# Tuning a nanobody against Ignicoccus riboflavin kinase

The starting design was a 126-residue nanobody (VHH) that had no well-defined position on its target, riboflavin kinase from Ignicoccus. Every structure and binding verdict here came from computation rather than experiment.

Target sequence: MLAALYYVLKGDPYKALKEDLESLKKAKLLTEDLRITEKGMELIQQLISKPISLKGKVVSGDGEGRYYLSLEGYRRQVREKLGFDPFPGTLNVLLDPTSTEKKSTLMFKRPIILKGFTENGKRYGEVLAFPARVSGVEAALVIPLKTHHPPEIIELISPVELRKALKLKDGDEVEVLVY

Starting nanobody: EVQLQASGGGLVQAGGSLRLSCAASGRTFNLYSSAWFRQAPGKEREFVTAINWINGSTSYTDSVKGRFTISRDNAKNTVYLEMNSLKPEDTAVYYCATGKKLFKPNKISESIFDYWGQGTQVTVSS

Predicted starting complex, target first:
């Protein structure tokens, strides 16, 4: 688990499990006094720089993506911060176990933040976004800050309807590259 | 595709203070480090300070330690340089830079930074 390395990078090593810190020392990613080694910095740089490849199967969502992407507060920010006007809907993907574990490395990447806003008298929350590609098609992975989705479920937005553009049905496998 | 706008320079008396700003716009999602460099007339551009966007760790060249402070506002994609106790030797064009790589504390070179601002003049009179 690389979460301990992230906690050390953030200056909070006490949030990491002691056994994980010892494993990082044995791998020569940390010094005995919990400083990140040159080898550790090279690993972090790779985690930041390389796209994360996630694999999974298309699943149906609860349909709420259409509603949230109808809101100008989110749509405006997607245009401004991600550079596209989103199709009103999300593609939901159930990640395989390896990809679910790799998704945790997103903690090293800097998210694009879609700030919360009030629209039509209702408050909407903050959403984290990461540029992505779904089988080569432009997209973004979105994570609402208050999400209760299981960690193996990811949601993707795109300027196009991804199911149609990629001829996807429930159960089809997809690859998602996250930047 | 990333544009940096540096501002806040000017003329100030020795011992005075200035605050520089560097706002990033465009595709800023891959930016993890920022720095200030400066170039005095007839001299090569030199490193002044850098900040890591992930953890806020900083590095300073020796001549500015204790006088200059770099800080960041991630929500605004803006980096600041607070300059205090200014000396005539601080007179230079100050350039902000930002990049996709994290810097190593003792190995900060211009090659780490992918994008550069146009610079802002700081002039310190005696």
């Amino acid at each position: 688990m690389l979460a301990a390395l992230y906690y050390v990078l953030k200056g909070d090593p006490y949030k990491a499990l002691k056994e994980d810190l010892e494993s990082l020392k044995k791998a020569k990613l940390l010094t005995e006094d919990l400083r990140i080694t040159e080898k550790g910095m090279e690993l972090i740089q790779q985690l930041i720089s390389k796209p994360i490849s996630l694999k999974g199967k298309v699943v149906s969502g609860d349909g709420e993506g259409r509603y949230y992407l109808s809101l100008e507060g989110y749509r405006r920010q997607v245009r401004e911060k991600l550079g596209f006007d989103p199709f009103p809907g999300t593609l939901n993907v159930l990640l395989d176990p390896t990809s679910t574990e790799k998704k945790s490395t997103l903690m090293f990447k800097r998210p694009i933040i879609l700030k919360g806003f009030t629209e039509n008298g209702k408050r909407y929350g903050e959403v984290l976004a990461f540029p992505a590609r779904v089988s080569g098609v432009e997209a973004a992975l979105v994570i609402p800050l208050k999400t209760h989705h299981p960690p193996e479920i990811i949601e993707l937005i795109s300027p196009v309807e991804l199911r149609k553009a990629l001829k996807l049905k429930d159960g089809d496998e997809v690859e998602v590259l996250v930047y | 595709e990333v544009q940096l706008q540096a501002s806040g320079g000017g003329l100030v008396q020795a011992g005075g203070s200035l605050r520089l700003s560097c706002a990033a716009s465009g595709r800023t999602f891959n930016l993890y480090s920022s720095a200030w460099f400066r170039q005095a007339p007839g001299k090569e551009r030199e490193f002044v300070t850098a900040i890591n966007w992930i953890n806020g760790s900083t590095s300073y060249t020796d001549s500015v330690k204790g006088r200059f402070t770099i800080s960041r506002d991630n929500a605004k994609n803006t980096v600041y340089l607070e300059m205090n106790s200014l000396k005539p030797e601080d007179t230079a064009v100050y350039y902000c830079a930002t990049g996709k790589k994290l810097f190593k504390p003792n190995k900060i070179s211009e090659s780490i930074f992918d994008y550069w601002g146009q610079g802002t003049q700081v002039t310190v009179s005696s």

Residues are numbered sequentially along each chain, not by an antibody scheme. Each mutant was built on, and compared with, the best design up to that point, called the current lead.

## 1. W53D+N55Y

W53D+N55Y was predicted to weaken binding to the target. In the nanobody's CDR2, a large aromatic side chain became a small acid, and a small amide became an aromatic ring. Neither the mutant nor its parent could be placed reliably on the kinase, so no contacts explained the drop. The starting design remained the current lead.

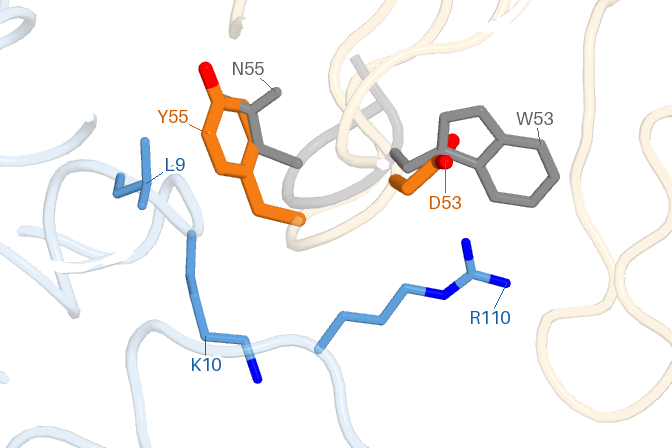
W53D+N55Y near target Leu9, Lys10 and Arg110, with old side chains in gray, new ones in orange and target residues in blue. Each close-up shows one of several predicted models, with close polar atoms joined by dashes; a bond that most other predictions lack is treated as absent in the text.

## 2. I54D

What I54D did to predicted binding was weaken it. This lone substitution put a carboxylate in place of a branched hydrocarbon in CDR2. The binding mode was uncertain before and after, so a preference for nonpolar surface at position 54 was only an inference. The substitution was dropped.

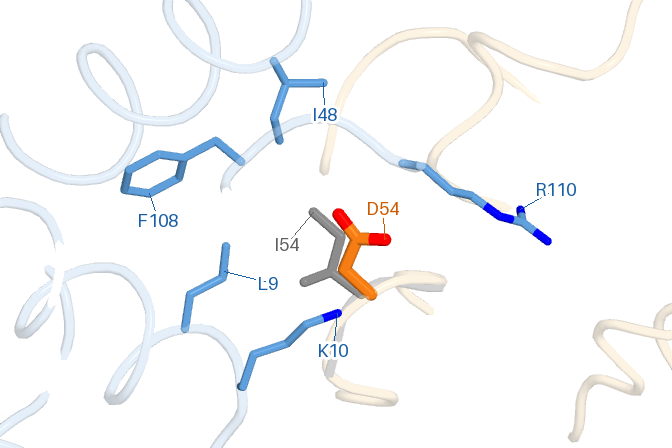
I54D with target Leu9, Lys10, Ile48, Phe108 and Arg110.

## 3. L31F+Y32S

Against the current lead, L31F+Y32S came out worse in predicted binding. CDR1 gained a ring at position 31 and lost one at position 32, where serine kept a hydroxyl on a much shorter side chain. With no dependable model of either complex, the cause stayed open, and neither substitution was kept.

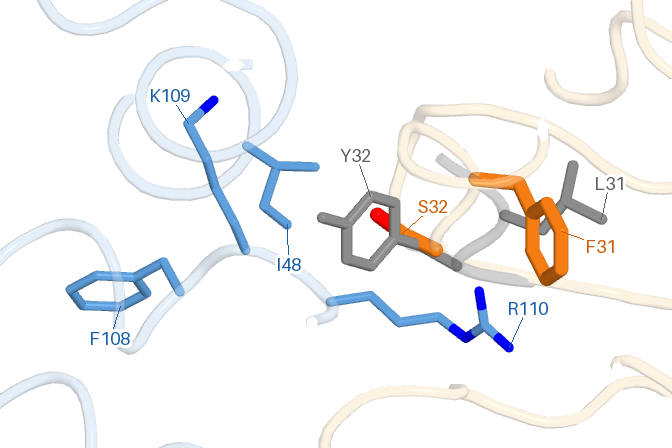
L31F+Y32S beside target Ile48, Phe108, Lys109 and Arg110.

## 4. I54F+K101R

I54F+K101R left predicted binding about the same. Position 54 in CDR2 stayed hydrophobic and position 101 in CDR3 stayed positive, which may be why the pair was tolerated. The nanobody still had no settled orientation, and the starting design stayed on as the current lead.

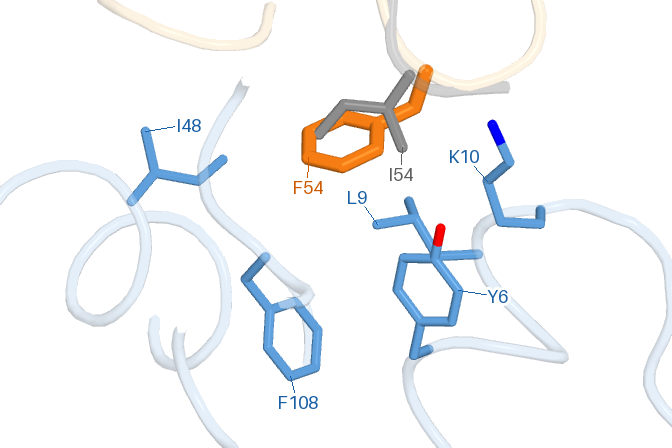
I54F among target Tyr6, Leu9, Lys10, Ile48 and Phe108.

## 5. Y32Q+K101Y

The computed effect of Y32Q+K101Y was to weaken binding. An amide replaced the CDR1 ring, while a ring replaced the CDR3 charge. Both mutants lacking the nanobody's Tyr32 had now fallen behind, but each carried another substitution and neither gave trustworthy contacts. The pair was discarded.

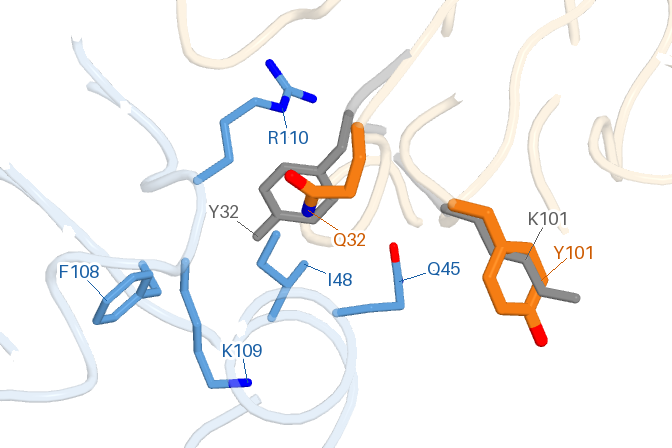
Y32Q+K101Y with target Gln45, Ile48, Phe108, Lys109 and Arg110.

## 6. F29L+L102I

Compared with the current lead, F29L+L102I was predicted to bind less well. Both substitutions preserved hydrophobicity, removing a ring from CDR1 and moving a branch point closer to the backbone in CDR3. Shape may therefore have mattered at one or both sites, though the placement was too uncertain to show how. The current lead did not change.

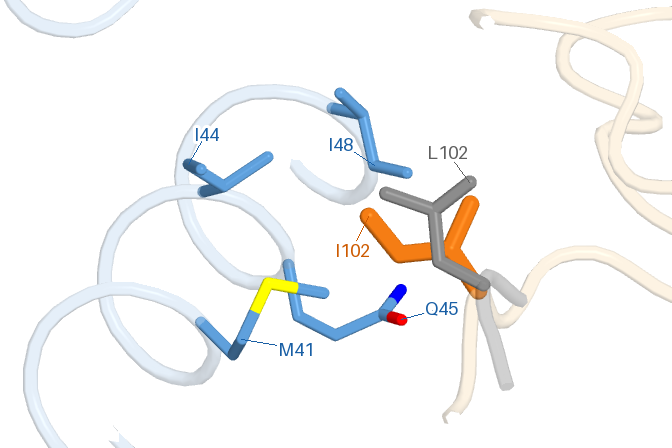
L102I next to target Met41, Ile44, Gln45 and Ile48.

## 7. K104S

K104S was predicted to strengthen binding. With this long, charged CDR3 side chain cut back to serine, the nanobody took up a well-defined position on the kinase. Its Ser104 only grazed target Glu38, too little to explain the gain.

Removing lysine may have mattered more than adding serine, perhaps because its charged tip was costly to accommodate at the interface. Simple charge matching with the nearby glutamate would have suggested the opposite result. K104S was carried forward as the current lead.

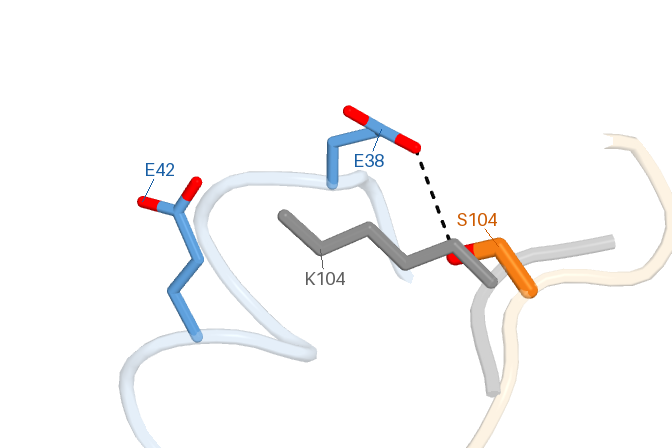
K104S near target Glu38 and Glu42.

## 8. L102W+S104H

What L102W+S104H did to modelled binding was weaken it severely. In the current lead, Leu102 of CDR3 nestled against Met41, Ile44 and Ile48 on a target helix, and its backbone hydrogen-bonded to target Gln45. The nanobody's Ser104 merely brushed target Glu38.

The mutant lost its defined placement altogether. Tryptophan was plausibly too bulky for the patch that leucine fitted, but histidine could have contributed as well. Both were dropped.

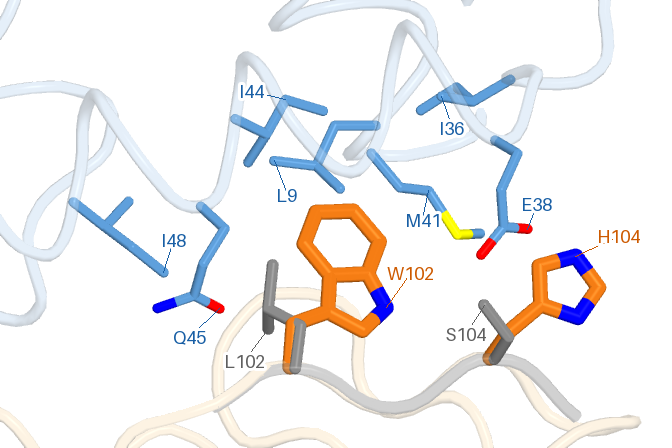
L102W+S104H with target residues including Glu38, Met41, Ile44, Gln45 and Ile48.

## 9. N52M+S104L

Set against the current lead, N52M+S104L had better predicted binding. In CDR2, Asn52 had made no consistent contact, and Met52 just reached target Met41. In CDR3, Leu104 rested against target Glu38 and Met41, where serine had hardly met the glutamate. The nanobody's Lys101 lost its contact with target Gln45.

Leucine probably extended the nonpolar contact along the helix, since methionine and the carbon stem of glutamate both offer suitable surface. The substitutions were not tested separately, however, so neither could take the credit. Both joined the current lead.

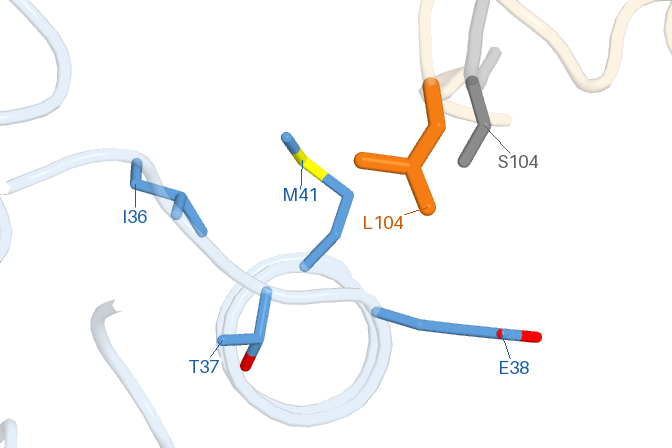
S104L beside target Ile36, Thr37, Glu38 and Met41.

## 10. T28D+I54Y

T28D+I54Y was predicted to weaken binding sharply. Beforehand, Thr28 in CDR1 had made a backbone hydrogen bond to target Arg110. Ile54 in CDR2 had lain against target Leu9 and Phe108, with its backbone bonded to target Lys10, a nonpolar setting consistent with the earlier setback from I54D. The mutant could not be positioned with confidence, which left the responsible substitution unclear. The current lead stood.

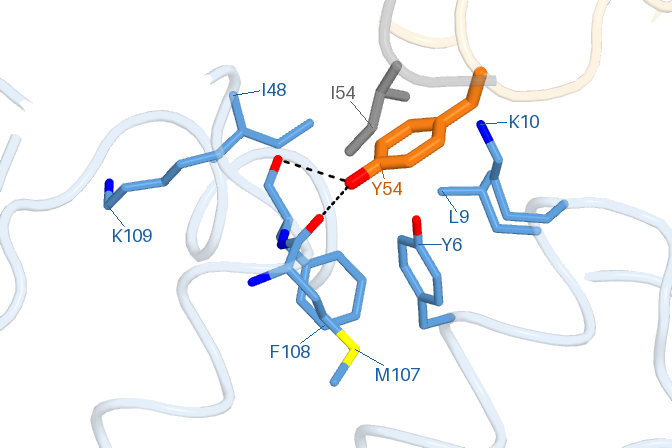
I54Y amid target residues including Tyr6, Leu9, Lys10, Ile48 and Phe108.

## 11. T28D

The effect of T28D alone was to weaken predicted binding greatly. The backbone hydrogen bond to target Arg110 disappeared, and Asp28 found no lasting partner. Its neighbours shifted too: the nanobody's Leu31 traded its backbone bond to target Arg110 for a packing contact, Phe29 left target Pro131, and Tyr32 left target Ile48. The nanobody's Trp53 and Ile54 met that isoleucine instead.

An acid near an arginine might have looked attractive, but the original contact ran through the backbone, and aspartate apparently disturbed the seating of CDR1. T28D was enough by itself to cause a loss like the previous one, and it was not kept.

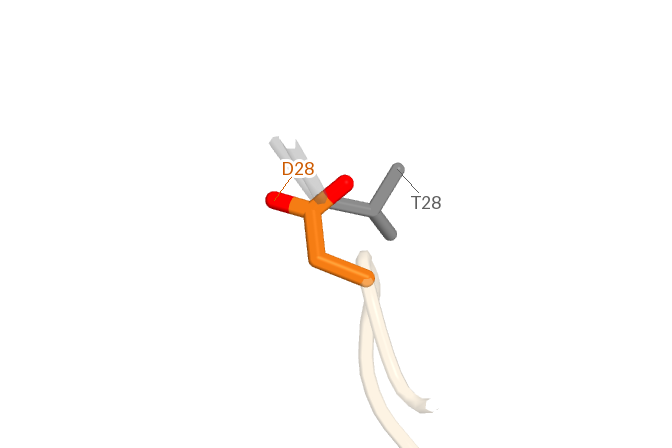
T28D, with no target residue close enough to be drawn.

## 12. K100Y+F103S

Relative to the current lead, K100Y+F103S was far worse in computed binding. In CDR3, Lys100 had hydrogen-bonded through its backbone to target Gln45, which Tyr100 only skimmed. Phe103 had lightly touched target Met41, whereas Ser103 had no stable contact. The nanobody's Leu104 also came away from target Glu38.

Neither original side chain had done much directly at the interface, so one or both may have supported the shape of the loop. The pair was set aside.

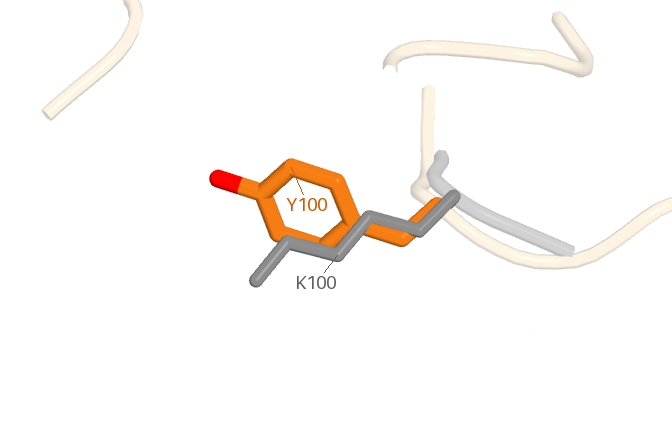
K100Y, with no target residue near enough to appear.

## 13. F29Y+I54Y

F29Y+I54Y strengthened predicted binding. Tyr29 in CDR1 lay on target Ile112 and Pro131, as phenylalanine had. Tyr54 in CDR2 kept the contacts with target Leu9 and Phe108, and a hydrogen bond to the backbone of Phe108 replaced the old backbone bond to target Lys10.

Elsewhere, the nanobody's Trp53 gained contact with target Pro111, and its Lys101 returned to target Gln45. In exchange, its Asn55 left target Leu9, its Ala75 left target Lys115, and its Asn77 lost a hydrogen bond to target Arg110.

Tyrosine may have suited position 54 by covering nonpolar surface while offering a polar group, although its share of the gain was not isolated. The result also supported T28D as the main trouble in mutant 10. Both tyrosines entered the current lead.

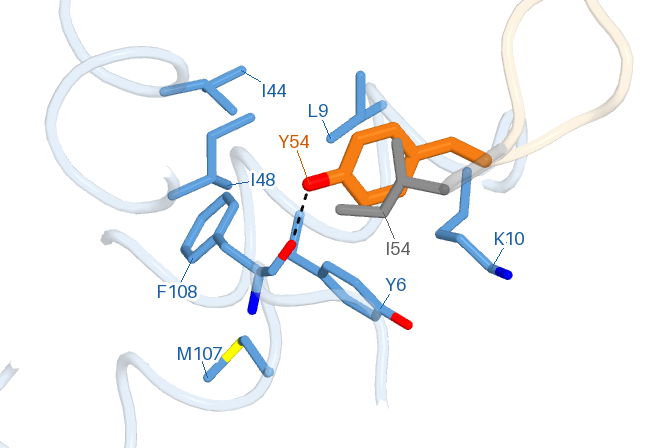
I54Y with target residues including Leu9, Lys10, Ile44, Ile48 and Phe108.

## 14. Y29Q+K101R

What Y29Q+K101R did to predicted binding was leave it roughly as it was. Gln29 in CDR1 kept the contact with target Ile112, gave up target Pro131 and hydrogen-bonded to the backbone of target Arg110. The nanobody's Thr28 also gained a backbone bond to that arginine. In CDR3, Arg101 leaned on target Gln45 just as lysine had. The new polar contacts may have offset the lost ring, but with no clear gain the current lead was retained.

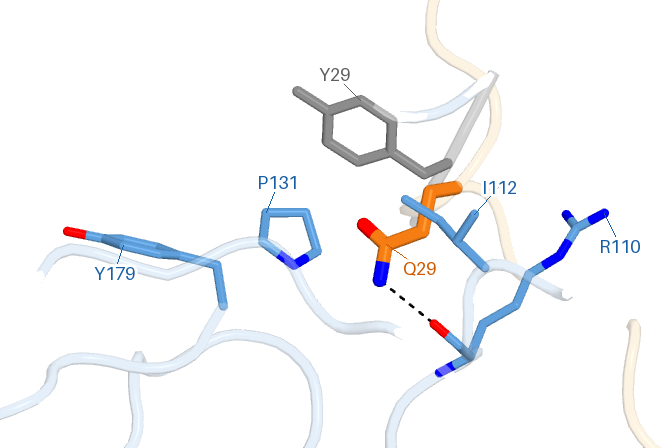
Y29Q near target Arg110, Ile112, Pro131 and Tyr179.

## 15. Y32F+L102A

Next to the current lead, Y32F+L102A fared far worse in predicted binding. Tyr32 in CDR1 had sat against target Ile48, Lys109 and Arg110 and hydrogen-bonded to the backbone of Arg110. Leu102 in CDR3 had covered target Met41, Ile44 and Ile48, with a backbone bond to target Gln45.

Phenylalanine removed the hydroxyl, alanine removed most of the leucine's nonpolar surface, and the mutant no longer had a reliable binding mode. Either loss could have been responsible, and neither substitution was kept.

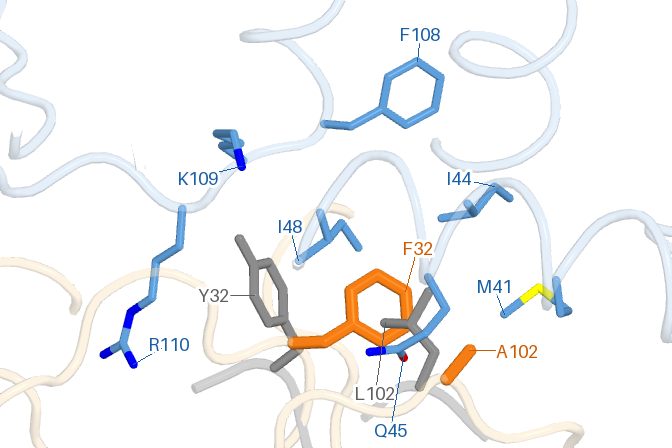
Y32F+L102A with target Met41, Ile44, Gln45, Ile48, Phe108, Lys109 and Arg110.

## What this target wants from a binder

The best design overall was mutant 13, which differed from the start by F29Y+N52M+I54Y+K104L. It had a confidently modelled interface and far better predicted binding than the starting design.

Final sequence: EVQLQASGGGLVQAGGSLRLSCAASGRTYNLYSSAWFRQAPGKEREFVTAIMWYNGSTSYTDSVKGRFTISRDNAKNTVYLEMNSLKPEDTAVYYCATGKKLFLPNKISESIFDYWGQGTQVTVSS

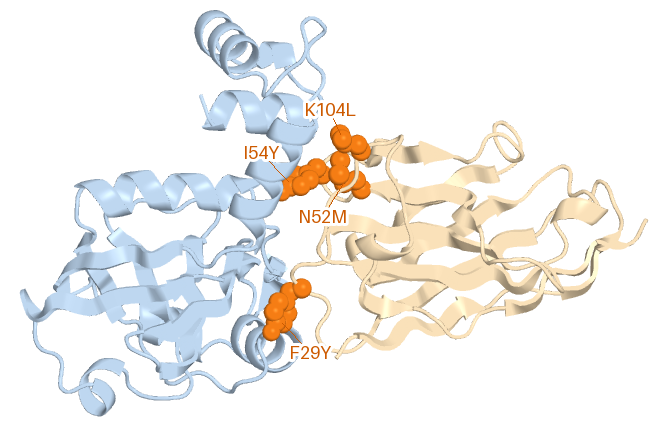
The whole final complex, with the target in pale blue, the nanobody in pale orange and the side chains that differ from the start as orange spheres.

Along the target helix from Glu38 to Ile48, the predictions favored medium-sized aliphatic side chains, with leucine at nanobody positions 102 and 104. Polar contacts framed them: the backbones of the nanobody's Lys100 and Leu102 bonded to target Gln45, and its Lys107 formed a salt bridge with target Glu38.

Around target Leu9 and the stretch from Phe108 to Ile112, they favored aromatic rings together with hydrogen bonds to the target backbone. The nanobody's Tyr32 and Tyr54 supplied both, supported by packing from Trp53 and hydrogen bonds from Asn55 and the Leu31 backbone. Positions 29 and 101 looked more forgiving, accepting glutamine and arginine as a pair.

The clearest things to avoid in the nanobody, each tested alone, were aspartate at 28 or 54 and lysine at 104. The predictions also disfavored every mutant that replaced Tyr32, Trp53 or Leu102, as well as K100Y+F103S, although those warnings rested on paired substitutions.